Substitutions in a minibinder against a bacterial HEPN domain-containing protein

The target is a bacterial HEPN domain-containing protein: MAQSTLPVIEALRNTAQRLQTQAPYQWGHMGSCNCGHLAQTITRLTKGEIHARAMQRHGDWEQQLTDYCPTSGLPIDQTIDEMLALGFSRQDLTYLERLSDSRITSRLPLERRNALRHNQRDDVVLYLRTWAQILEDELVASIKLPELAQTSAPASASLVNA

The starting minibinder is: HNYSKEQREKIAHLAEKVGQFTAVAARRTRELIANLDGDGELRERLIKSIKRLARMITHAILLIIQLLNQ

Predicted structure:
Amino acid sequence: MAQSTLPVIEALRNTAQRLQTQAPYQWGHMGSCNCGHLAQTITRLTKGEIHARAMQRHGDWEQQLTDYCPTSGLPIDQTIDEMLALGFSRQDLTYLERLSDSRITSRLPLERRNALRHNQRDDVVLYLRTWAQILEDELVASIKLPELAQTSAPASASLVNA
Amino acid sequence: HNYSKEQREKIAHLAEKVGQFTAVAARRTRELIANLDGDGELRERLIKSIKRLARMITHAILLIIQLLNQ
């Protein structure tokens, strides 16, 4: 499960924004697919650099994540290291390639849940933005101050009682 | 100044929380402004969320002040 932190949330939203501004998108290209665009955001590597790293081994993102080894020394595993260090899990990234995490898709309108196409730019953008919103809601829900009243108006929120 | 390492770490942690919650409140405020002419339910949910965040930020600051006075 990805961490509910600002860096993770911002990476998801920045990736969605890049895709919305007509960045090259190609499902099946390791640098310009779903995970590839997230990897570009996190590592600042180009799509070509990510693809070249992946081609030192074989397989799509799912296979590369399955074969991930933190001590391999392989550049693709270093790329995955940076994504995990930011706060993503390998399972999250596997789900991202297929837009398949039910915790995310269940937040979509019913007509969109069964109509997502994993290789469509606009559906990837929707998935990424929904994911970011879920994590932001979790970050906010982590605020637990047992003595706060929830009836305060915005003006009264500028004055805090001991 | 007589603050222990533990007190300094607690204050730094609370200050980081204040920063995180302020960033979320600012983003939700921008979303509210972008949707002033839109869905009333969305507006109301955003307002409630921003109010809650404001209370939490204020409480965290008061905890920092309390730590500074002990």

All structures and binding effects described here are computed predictions, and however plausible, none has been measured.

The starting design is the first reference, and the first variant makes I47F in its second helix. The reference has no reliable placement on the target, so Ile47 has no contacts to report. The variant ranks lower. It cannot be placed reliably either, which leaves the cost of the aromatic ring unexplained.

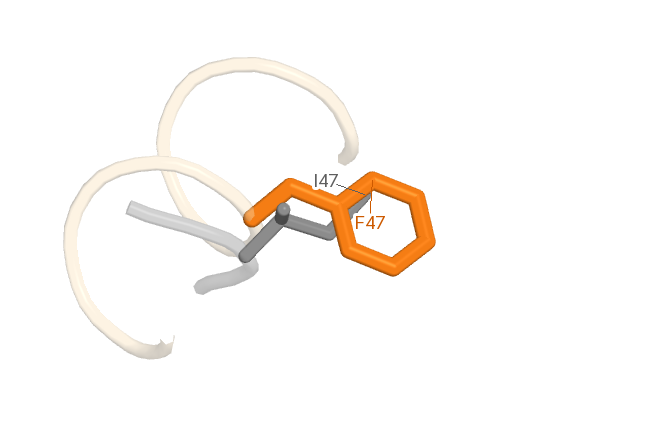
I47F, with the old side chain in gray and the new in orange; target residues, blue in the close-ups, are too distant to appear here. Only one of the repeated predictions is pictured each time, with dashes for its possible hydrogen bonds; the text goes by what most predictions agree on, which may be fewer bonds.

R52Q replaces binder Arg52, a second-helix residue with no assignable partners, with a neutral amide. This substitution is expected to reduce affinity. Gln52 has no dependable contacts, so the model cannot show whether the lost charge matters.

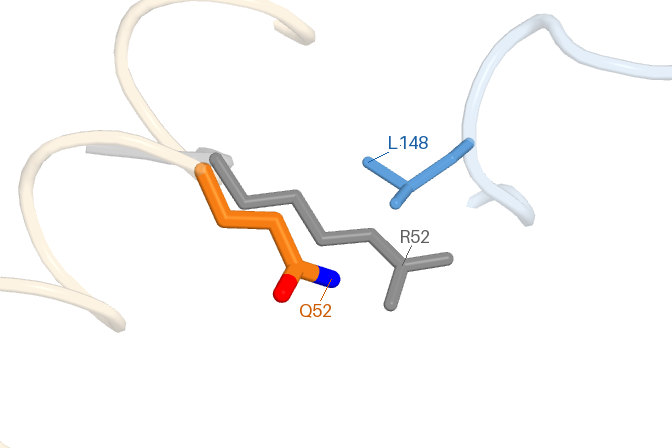
R52Q, shown with target Leu148.

Next door, K51I exchanges the binder's flexible, charged Lys51, whose contacts are also unknown, for a branched hydrocarbon. The variant is predicted to bind more weakly, and its position on the target remains uncertain.

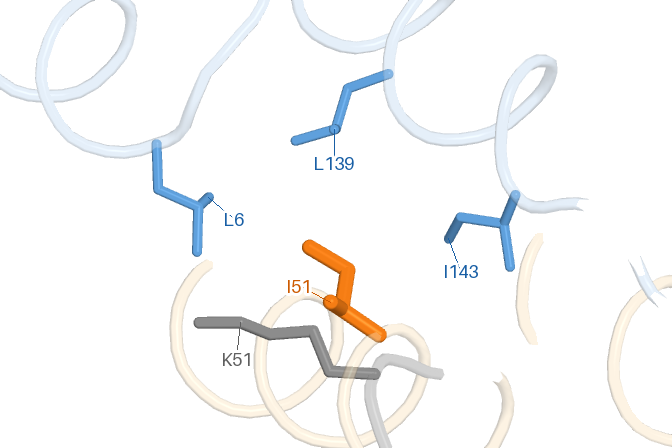
K51I, shown with target Leu6, Leu139 and Ile143.

K51W+T58V puts a large ring at the same position and swaps the hydroxyl of binder Thr58, farther along the helix, for a methyl group. The pair ranks lower, again without a trustworthy binding geometry. Neither variant with a hydrophobic residue at position 51 has helped, although Val58 may share the responsibility here.

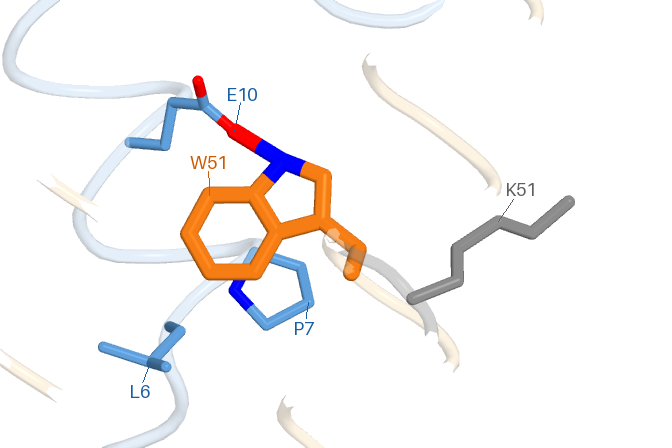
K51W, shown with target Leu6, Pro7 and Glu10.

R28Y+M56L alters both binder helices, at Arg28 in the first and Met56 in the second, neither with defined partners in the reference. The modelled interaction gets weaker. No credible contacts emerge, and the two effects cannot be separated.

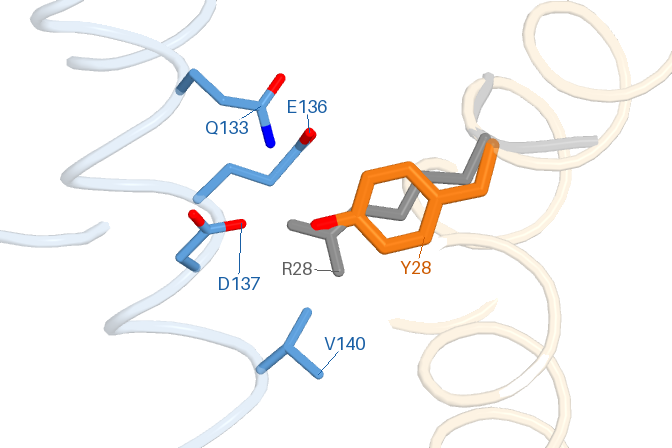
R28Y, shown with target Gln133, Glu136, Asp137 and Val140.

V24W turns the compact Val24 of the binder's first helix, its partners likewise undefined, into the largest side chain available. The result is expected to be a weaker binder. Crowding is conceivable, but the placement is too uncertain to show it.

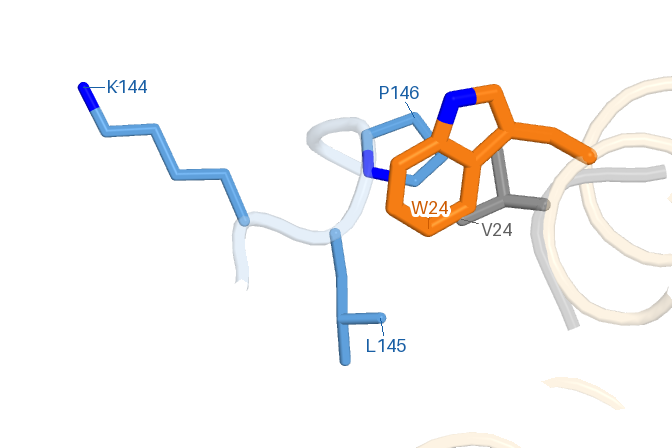
V24W, shown with target Lys144, Leu145 and Pro146.

H59N trades the ring of His59, in the binder's second helix, for a smaller amide. This variant ranks lower. With no settled geometry before or after, there is no structural explanation to offer.

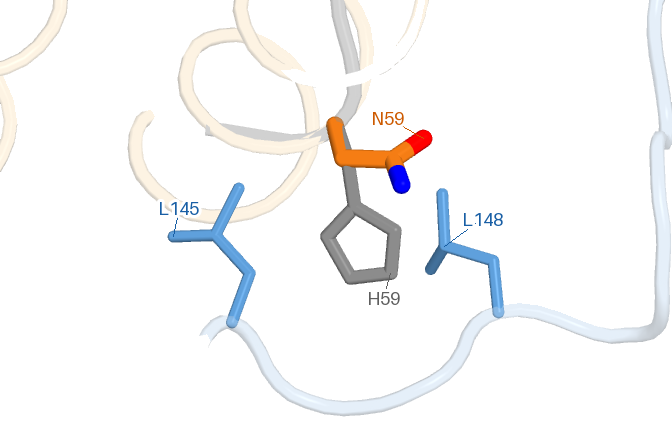
H59N, shown with target Leu145 and Leu148.

A23W+A54V enlarges an alanine in each binder helix, neither with known contacts. The combination is expected to reduce affinity, and the binder still finds no definite site. Adding hydrophobic bulk does not appear to be enough in itself.

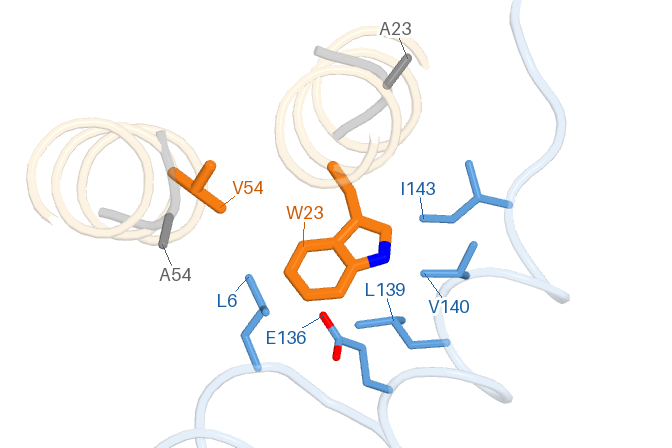
A23W+A54V, shown with target Leu6, Glu136, Leu139, Val140 and Ile143.

L14Y+N69V changes Leu14 in the binder's first helix and Asn69 near the end of its second, both without assignable partners. The variant is predicted to bind more tightly and becomes the reference. The binder now has a credible placement, with Tyr14 resting against Leu145 and Pro146 in a target loop, while Val69 makes no consistent contact. Aromatic rings sit well against proline and leucine, so Tyr14 is the likelier contributor, though neither substitution is tested alone.

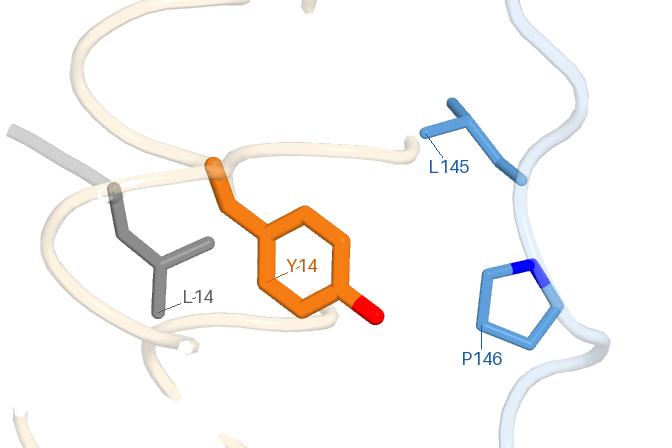
L14Y, shown with target Leu145 and Pro146.

On this new reference, V24A trims binder Val24, which lies against Glu136 and Val140 on a target helix. The modelled interaction gets much weaker, and the defined placement disappears. Alanine probably leaves a gap where valine's methyl groups meet the target. Tryptophan also ranks lower here, albeit in the starting design, which suggests a preference for moderate size.

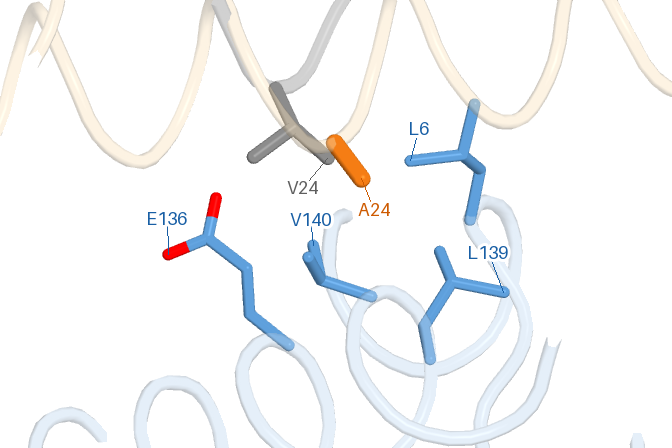
V24A, overlaid on the reference complex with target Leu6, Glu136, Leu139 and Val140.

R27K keeps a positive charge in the binder's first helix but changes its shape. Arg27 forms a salt bridge with target Glu136 and a hydrogen bond to Gln133, and it leans on both Glu136 and the similarly charged Arg13. The variant is expected to be a far weaker binder and can no longer be positioned reliably. Arginine's flat guanidinium group can donate hydrogen bonds to partners spread along the helix, a role that lysine's compact amine probably cannot fill.

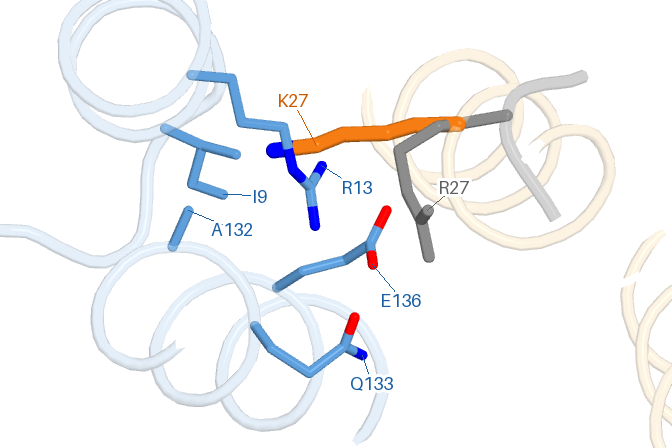
R27K, overlaid on the reference complex with target Ile9, Arg13, Ala132, Gln133 and Glu136.

K17I removes the charge of Lys17, a first-helix binder residue that touches target Ile143. This is expected to enhance affinity greatly, and the variant becomes the reference. Ile17 contacts target Leu145 as well as Ile143. Elsewhere, binder Phe21 gains contact with target Val140 and binder Ala60 with target Leu145, while binder Arg27 loses its close packing against target Glu136 but keeps the salt bridge. A branched hydrocarbon probably suits this nonpolar stretch of loop better than lysine does, letting both helices settle against it.

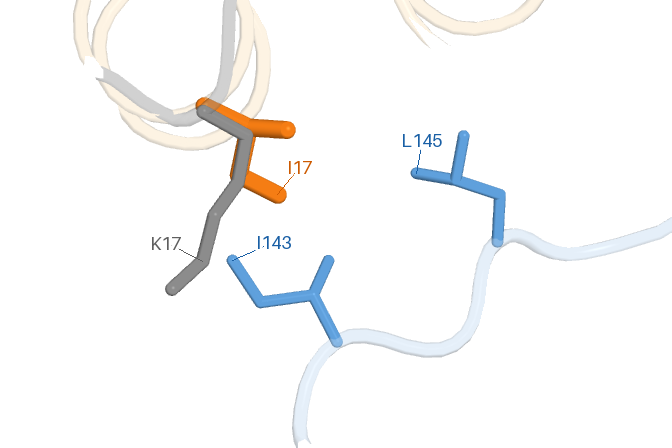
K17I, shown with target Ile143 and Leu145.

Y14Q+I17G changes binder Tyr14, which meets target Leu145 and Pro146, and binder Ile17, which meets Ile143 and Leu145. The variant ranks far lower, with no dependable binding geometry. The likely cause is the loss of nonpolar surface facing the loop, and glycine may also loosen the helix, but the share of each substitution is unknown.

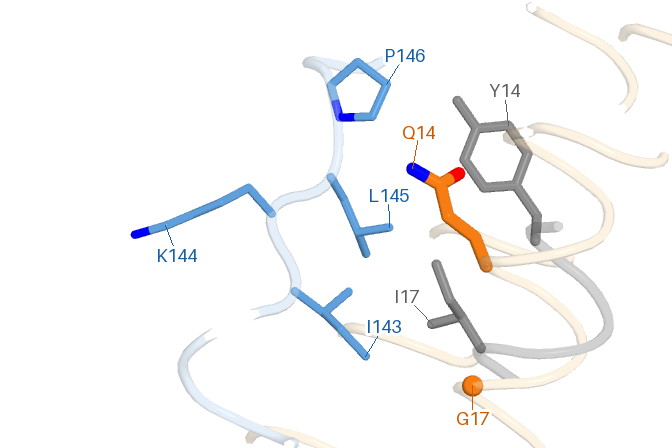
Y14Q+I17G, overlaid on the reference complex with target Ile143, Lys144, Leu145 and Pro146.

I17F+R28T puts a ring in place of binder Ile17, beside target Ile143 and Leu145, and replaces binder Arg28, which forms salt bridges with target Glu136 and Asp137. The pair is predicted to bind much more weakly, and its placement becomes uncertain. Threonine cannot make those salt bridges, nor can the tyrosine tried earlier at position 28, and phenylalanine may be too bulky. Because Arg28 is never changed alone, its importance remains an inference.

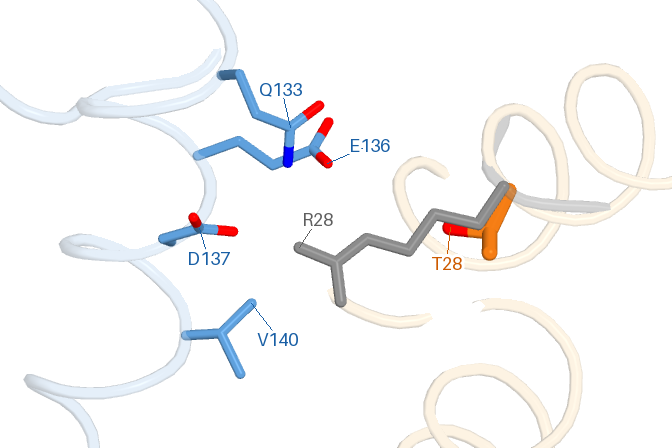
R28T, overlaid on the reference complex with target Gln133, Glu136, Asp137 and Val140.

F21L shrinks Phe21, which sits in the binder's first helix against target Val140 and Ile143. The modelled interaction gets much stronger, and the substitution is carried into the reference. Leu21 itself touches only Ile143, but binder Met56 now reaches both Val140 and Ile143 from the second helix. The smaller side chain may make room for that helix to approach, so a residue can give up a contact while the interface as a whole improves.

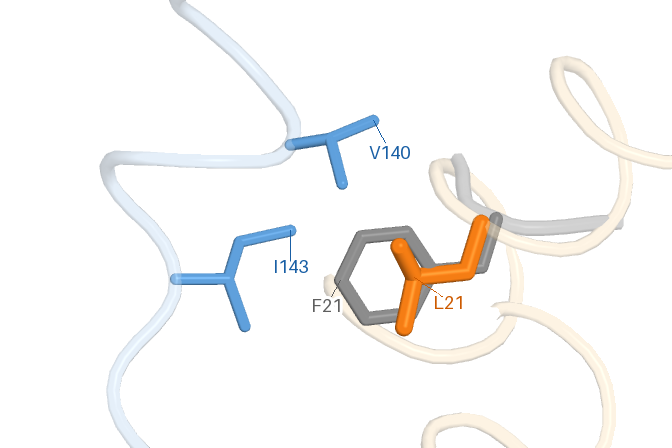
F21L, shown with target Val140 and Ile143.

L42K introduces a charge at Leu42, a second-helix binder residue with no persistent target contact. Predicted affinity is essentially unchanged, and the reference keeps its leucine. Lys42 does not engage the target either, which probably explains why so large a chemical change matters so little.

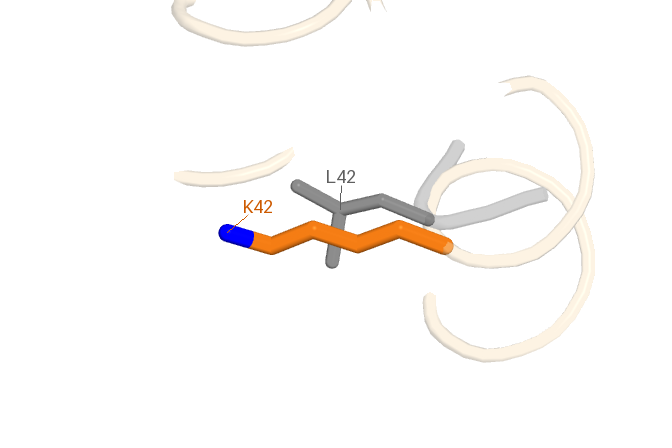
L42K, with no target residue near enough to be drawn.

The best design is L14Y+K17I+F21L+N69V, which has a confidently modelled interface and is expected to be a far stronger binder than the start: HNYSKEQREKIAHYAEIVGQLTAVAARRTRELIANLDGDGELRERLIKSIKRLARMITHAILLIIQLLVQ

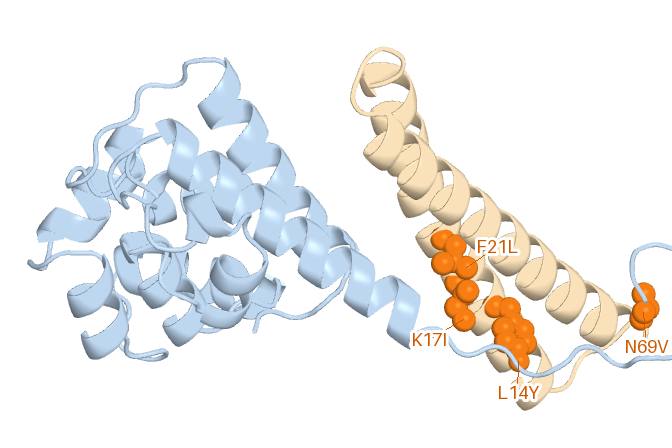
The final complex, with the target in pale blue, the binder in pale orange and the side chains that differ from the start as orange spheres.

The predictions favor a binder that covers the target's nonpolar stretch from Val140 to Leu148 with well-fitted side chains. On the binder's first helix, that means an aromatic residue such as Tyr14 against target Leu145 and Pro146, and medium-sized aliphatic residues at Ile17, Leu21 and Val24. On the second helix, binder Leu53 and Met56 meet target Val140, while binder His59, Ala60, Leu62, Leu63 and Gln66 line the loop, with His59 and Gln66 hydrogen-bonding to its backbone. Most of these second-helix roles rest on the modelled structure alone.

Beside this patch, the predictions favor arginine at binder position 27, facing target Gln133 and Glu136, and less certainly at position 28, facing Glu136 and Asp137. They argue against lysine at binder positions 17 and 27, alanine or tryptophan at 24, phenylalanine at 21, and stripping the nonpolar surface from 14 and 17 together. Hydrophobic side chains appear to help where their size and position match the target, and bulk added without that fit is best avoided.